The surface this nanobody covers on Replication factor A protein 3 from Galdieria is made of a loop near the start of the chain, a later loop running into a helical stretch, and parts of nearby strands. All structures and outcomes here come from a predictive model, and real binding may differ.

Target sequence: MTTVSALPTEKAPFVNGSTIRQYVGKKVFIAGKVISLREGTLLVQTSDQQQLQIFGSRCTVGEGVPILCLVFVSPNGTATEIQTFPAGNNFDLNLYEEVSKFCNGPFASLF

Starting nanobody, numbered sequentially along the chain: DVQLVESGGGLVQPGGSLRLSCAASESSFSLYAWAWYRQGPGEQRELVAVIFGGGGAAYADSVKGRFTISRDNAKNMVYLLMSNLRPEDTAVYYCNRVGERPWGQGTQVTVSS

Predicted complex (target, then binder):
């Protein structure tokens, strides 16, 4: 059961570092590997090898650990954490990137 | 780790239909996106369809219009309805939570006369 009321029922697309800016003002899922966490600011390396700052993070996992985040995309091109999901040892960022491209490539405007 | 059981495969003639099922033992099933993949003889595994938590779906071009992915959050089930099957759809079909690496045994679909 999730405490975030909108997450399971809203269309929150799966994005990467290259496509997240297309979603200003919306909620999206993004996966990455933790680079650092300092005073609630989470820096991740995204599935397409870009860097993203996520503000307001309550993430507790350490450097190098894959995570999946639901974030709000801000007008200034940054993101704010809504919820971080444990990715676990079985999460593969390359598989996530394939899904992200599948859902957001040349066909993104059709969805 | 998520435990998955794929089923519903079989031998079918061209033009036929099959419905694949994926049972997941996961208490947060409704939070996640789920995907079907397939791997044909001598081929690399390819993504076939994705269904999001909100019910939206995306499809590979090769199956668009013929396959429908769906989910039943109450039963923790993901389905793939395959219609108008062709010999090139012959493959082992796998279900998994998006981003997860361990694969189940899959279910074999064979389309031949």

Each round makes swaps in the incumbent, the best binder so far. At the outset, the model cannot place the nanobody reliably on the target.

Round 1 tries Ala33Asn/Val98Thr, and the result is less likely to bind, by the model. Small hydrophobic residues in CDR1 and CDR3 turn polar, but with neither version reliably placed, contacts cannot explain the loss.

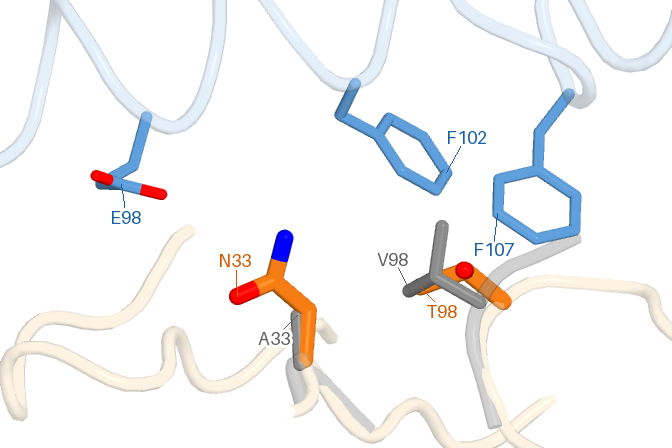
Ala33Asn/Val98Thr near target Glu98, Phe102 and Phe107, with the old binder overlaid on the new pose, old side chains gray, new ones orange and target residues blue. In every panel, a dashed line is a polar contact in that particular model; the text follows the consensus of the predictions, so the two can differ.

In round 2, Tyr59Trp/Gly99Ser/Glu100Asp is predicted to destabilize the complex. It enlarges a CDR2 ring, gives a CDR3 glycine a side chain and shortens the neighboring acid, while the placement stays uncertain.

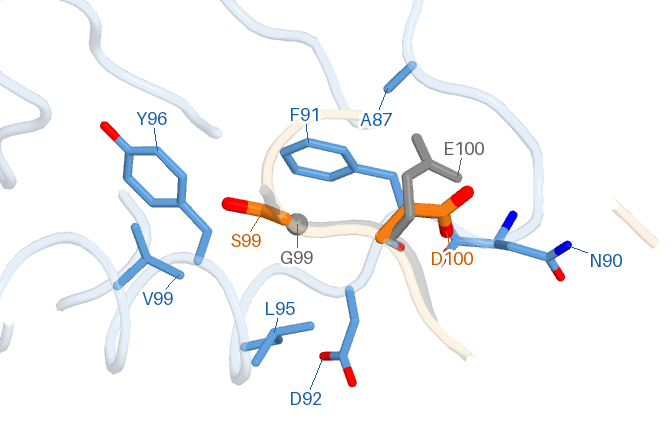
Gly99Ser/Glu100Asp near target Phe91, Asp92 and Tyr96.

Gly99Asp/Arg101Tyr, in round 3, leaves the nanobody less likely to bind, by the model. CDR3 becomes more negative, but again there are no dependable contacts to interpret.

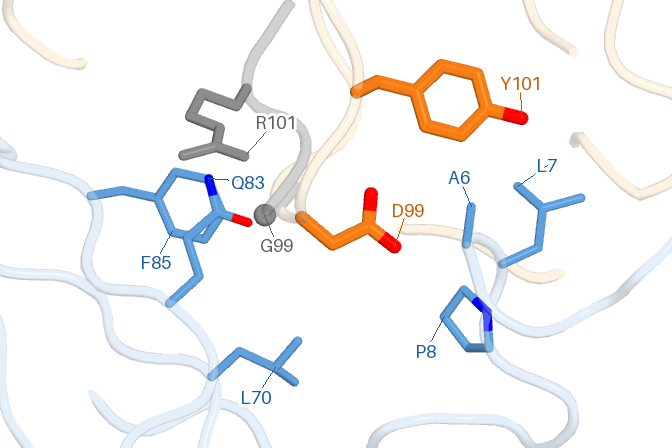
Gly99Asp/Arg101Tyr near target Leu7, Pro8 and Phe85, with the old binder overlaid on the new pose.

Round 4 makes Phe52Arg in CDR2, which is predicted to stabilize the complex. A credible pose emerges, with the arginine against target Phe14 and Phe111. Its long chain and flat, charged tip may suit these aromatic rings. This variant becomes the incumbent.

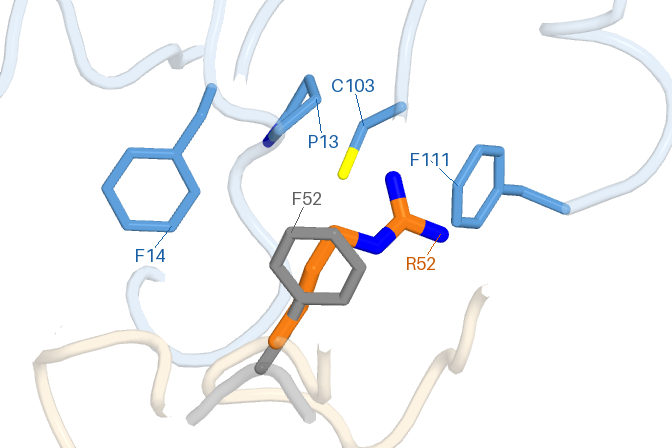
Phe52Arg among target Pro13, Phe14, Cys103 and Phe111.

With Tyr32Glu/Glu100Pro in round 5, binding is less likely, by the model. In the incumbent, CDR1's Tyr32 rests on target Phe85 and CDR3's Glu100 on target Phe91. Trading a ring for a charge and stiffening CDR3 could each contribute, and the pose becomes uncertain.

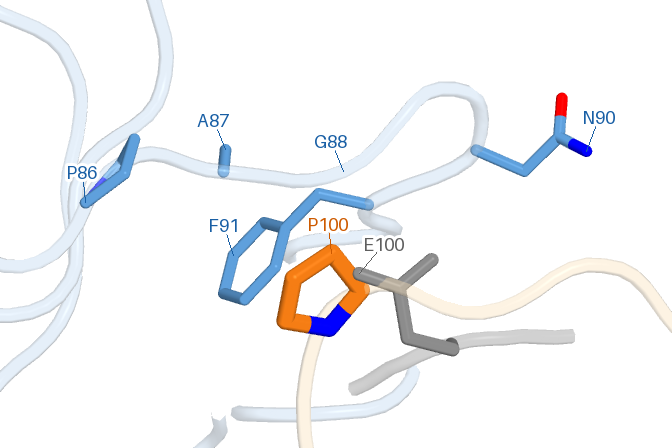
Glu100Pro near target Ala87, Asn90 and Phe91.

Round 6, Gly53Lys/Val98Phe/Gly99Tyr, is predicted to destabilize the complex greatly. Binder Gly53 had no regular partner, but Val98 sat against target Val99, and Gly99 made a backbone hydrogen bond with target Asp92. Neighboring rings may crowd this close approach, and the model no longer settles on a pose.

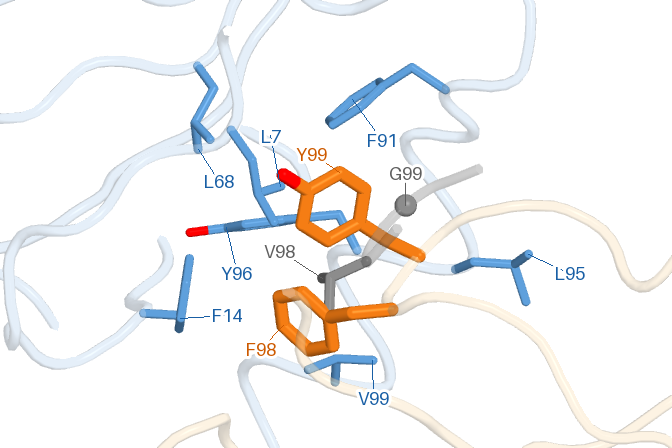
Val98Phe/Gly99Tyr near target Phe91, Tyr96 and Val99.

Tyr59Phe/Glu100Ser follows in round 7 and is more likely to bind, by the model. Position 59 grazes target Phe102 with or without its hydroxyl. Ser100 gives up the glutamate's contact with target Phe91 and merely brushes Asn90 and Leu95. Binder Arg97 gains a hydrogen bond to the backbone of target Ala87, while Tyr32 leaves target Phe85. Shedding an acid near target Asp92 may help, though neither swap is tested alone. Both carry forward.

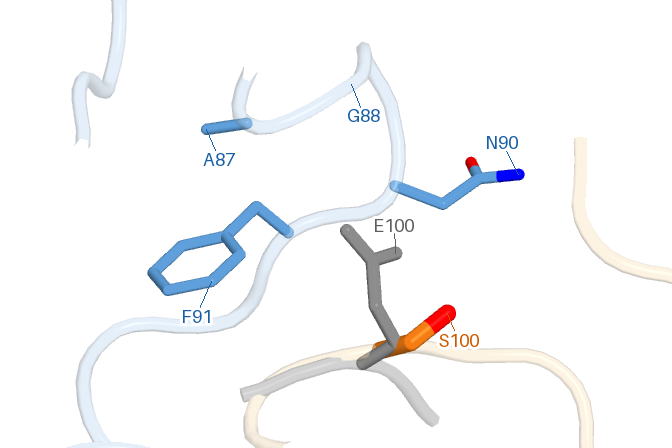
Glu100Ser beside target Ala87, Gly88, Asn90 and Phe91.

In round 8, Leu31Asn/Gly53Phe/Pro102Ser is predicted to stabilize the complex. Gly53 only skimmed target Pro8 and Glu10, whereas Phe53 settles against Leu7, Phe14 and Phe29, a hydrophobic patch suited to a ring. In CDR1, Asn31 keeps the leucine's contact with target Leu7 but drops Phe85, and CDR3's position 102 still grazes target Asn90. Binder Arg101 moves from target Leu95 to Asn90, and Arg97 loses its hydrogen bond. The ring is a plausible contributor, but the swaps share the credit and join the incumbent together.

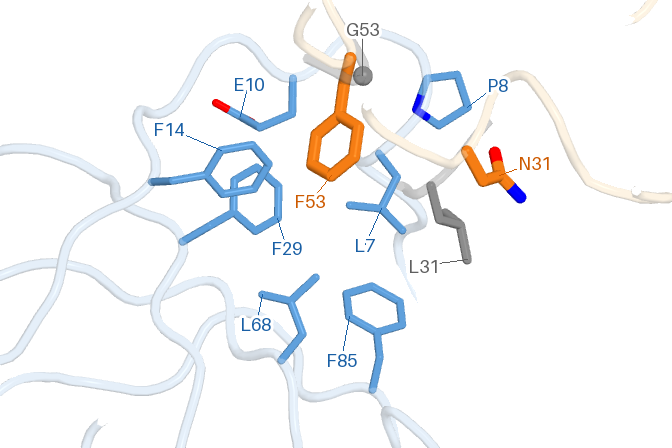
Leu31Asn/Gly53Phe near target Leu7, Phe14, Phe29 and Phe85.

Round 9 brings Phe53Lys/Ala58Ser, a variant less likely to bind, by the model. Lys53 abandons most of the hydrophobic patch, only brushing target Leu7 and Glu10, while Ser58 keeps the alanine's contacts with target Phe102 and Cys103. Polar groups may suit these sites poorly, and new hydrogen bonds from binder Arg101 to the backbone of target Asn89 and Phe91 do not compensate.

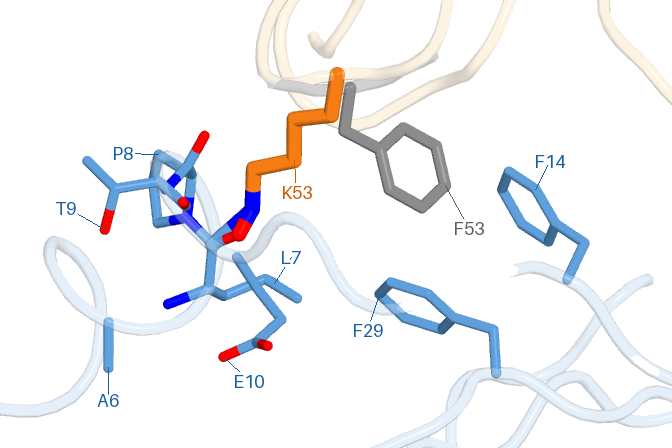
Phe53Lys near target Leu7, Glu10, Phe14 and Phe29.

Gly54His, in round 10, leaves the nanobody about as likely to bind, by the model. Faint contact with target Glu10 and Lys11 gives way to faint contact with Thr9, suggesting that this CDR2 side chain has little to grip. The incumbent stays.

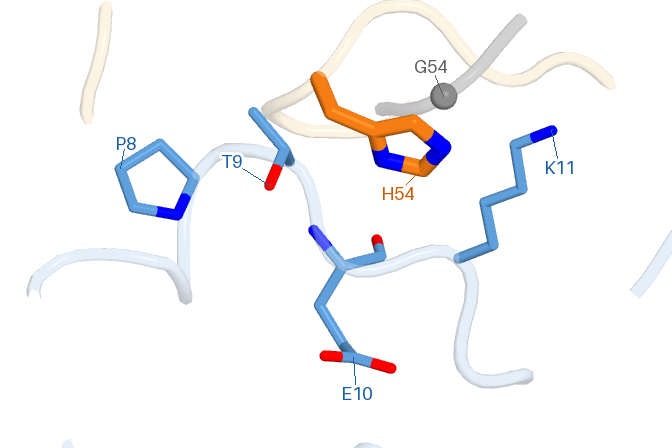
Gly54His beside target Pro8, Thr9, Glu10 and Lys11.

Round 11 restores starting residues with Arg52Phe/Ser102Pro, which is predicted to destabilize the complex severely. Phe52 keeps target Phe14 and adds Cys103 and Phe111, position 102 still skims target Asn90, and the binder changes position. The added contacts do not explain the loss, though it agrees with round 4's preference for arginine.

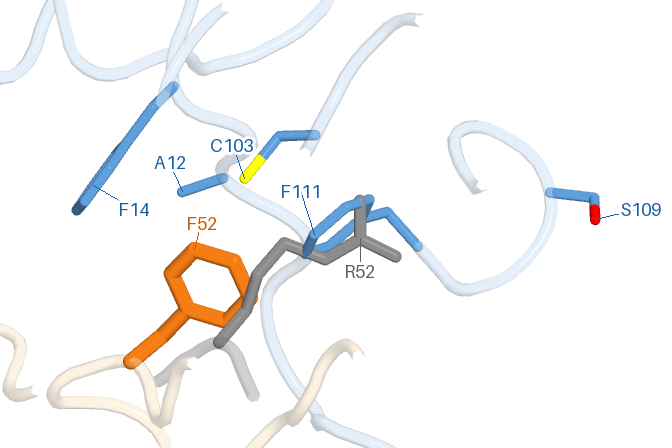
Arg52Phe among target Phe14, Cys103 and Phe111.

For round 12, Phe53Ser/Ala57Leu/Arg97Asn is predicted to leave stability essentially unchanged. Ser53 only grazes target Leu7 and Glu10, Leu57 loses the alanine's contact with target Phe111, and position 97 has no lasting partner either way. The binder repositions and its Tyr32 meets target Leu68, which may offset the losses. The ring at 53 thus seems dispensable in some settings, but the incumbent remains.

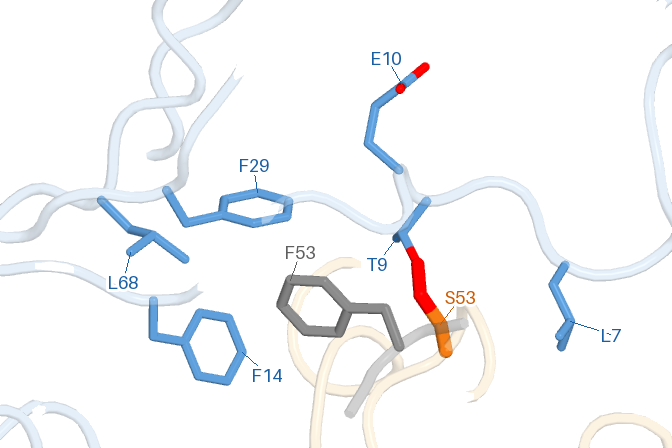
Phe53Ser near target Leu7, Glu10, Phe14 and Phe29.

Round 13's Ser30Val/Gly56Val is more likely to bind, by the model. In CDR1, Val30 sits against target Pro8, which serine only brushed. In CDR2, Val56 reaches target Lys11 where glycine had no regular partner. Binder Arg52 also gains target Cys103, and Gly54 forms a backbone hydrogen bond with target Pro8. The valines may steady this loop of the target by covering a proline ring and a lysine's carbon chain. The pair enters the incumbent.

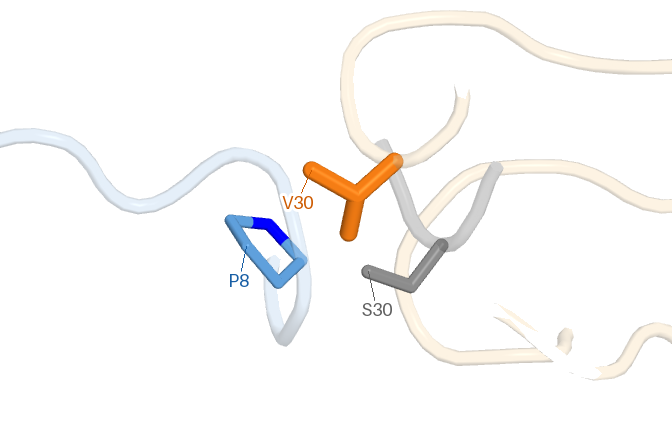
Ser30Val beside target Pro8.

Gly99Gln, in round 14, is predicted to destabilize the complex sharply. Yet glutamine keeps the backbone bond with target Asp92 and adds contact with Phe91 and Tyr96, while binder Arg101 bonds to the backbone of target Phe91. Contacts do not account for the result. Perhaps CDR3 needs a backbone shape that glycine adopts most easily.

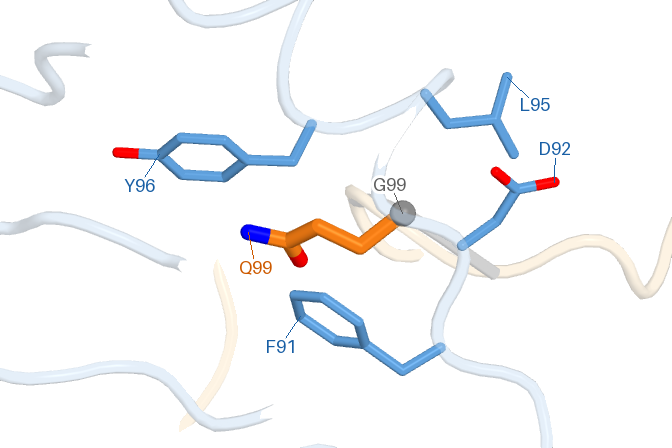
Gly99Gln among target Phe91, Asp92, Leu95 and Tyr96.

After Tyr32Phe/Arg52Lys/Gly99Asn in round 15, binding is far less likely, by the model. Phe32 loses the tyrosine's light touch on target Pro86 and Ala87. The incumbent's Arg52 hydrogen-bonds to the backbone of target Lys11 and lies against Pro13, Phe14 and Cys103, but lysine keeps only Phe14. Binder Gly54 and Val56 also lose their partners. Asn99 retains the bond to target Asp92 and adds Phe91 and Tyr96, including a hydrogen bond to the latter's backbone, and binder Arg101 bonds to the backbone of target Asn89. Losing either the arginine or the glycine could be responsible.

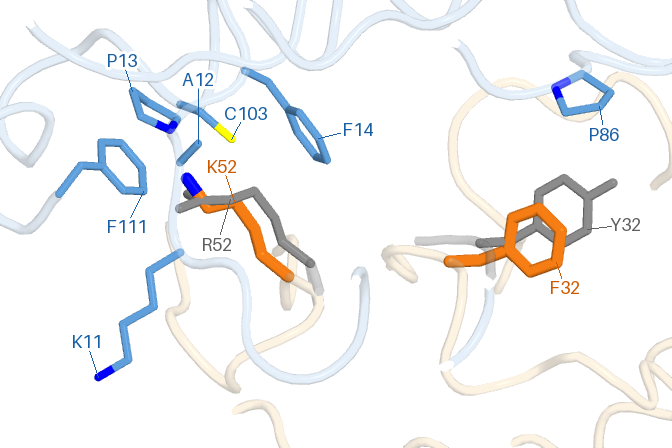
Tyr32Phe/Arg52Lys near target Lys11, Phe14, Pro86 and Cys103.

Round 16 tests Arg52Ile, and the complex is predicted to be strongly destabilized. Isoleucine only brushes target Ala12 and Phe14, and its side chain cannot donate a hydrogen bond. Binder Asn31 and Phe53 leave target Leu7, and Gly54 loses its backbone bond. New contacts from binder Phe53, Val56 and Val98 to target Pro8, Phe111 and Phe14, respectively, do not make up for this. Arginine's reach and bonding tip appear to organize the surrounding interface.

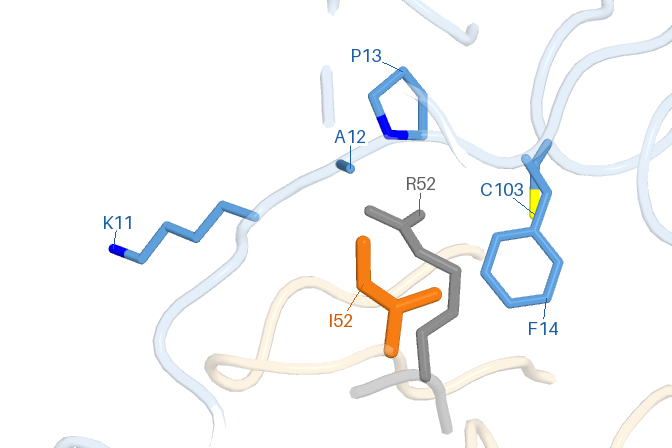
Arg52Ile near target Lys11, Ala12, Pro13, Phe14 and Cys103.

The best design is the round 13 incumbent, carrying Ser30Val/Leu31Asn/Phe52Arg/Gly53Phe/Gly56Val/Tyr59Phe/Glu100Ser/Pro102Ser. By the model, it is far more likely to bind than the start, and its interface is predicted with confidence.

Its sequence: DVQLVESGGGLVQPGGSLRLSCAASESSFVNYAWAWYRQGPGEQRELVAVIRFGGVAAFADSVKGRFTISRDNAKNMVYLLMSNLRPEDTAVYYCNRVGSRSWGQGTQVTVSS

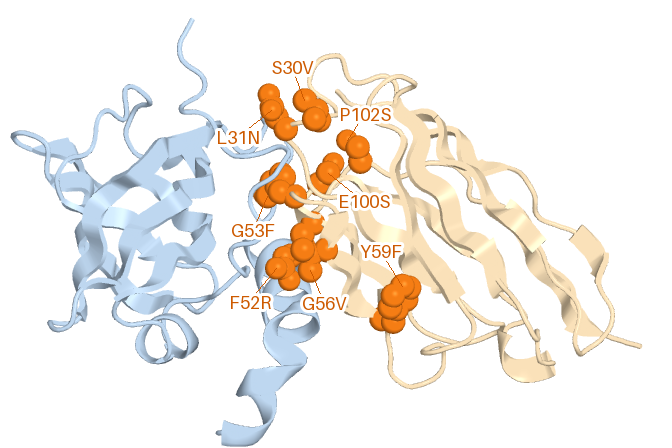
The final complex, with the target pale blue, the binder pale orange and side chains that differ from the start as orange spheres.

For this target, the predictions most clearly favor arginine at binder position 52, bonding to the backbone of target Lys11 beside Pro13, Phe14 and Cys103, and glycine at binder position 99, bonding to the backbone of target Asp92. With less direct evidence, they favor valines at 30 and 56 against target Pro8 and Lys11, and phenylalanine at 53 over target Leu7, Phe14, Phe29 and Leu68.

In the favored design, nonpolar binder residues Leu47, Val50, Ala58, Ala60 and Val98 cover the target's helical face around Val99, Phe102 and Cys103, while Ala33 meets target Phe14. At the polar edge, binder Arg101 forms a salt bridge with target Asp92, and both it and Ser102 hydrogen-bond to target Asn90. The predictions argue against any side chain tried at 99 and against phenylalanine, lysine or isoleucine at 52, even when a swap adds contacts. Lysine at 53 also looks unpromising, though it appears only alongside other swaps.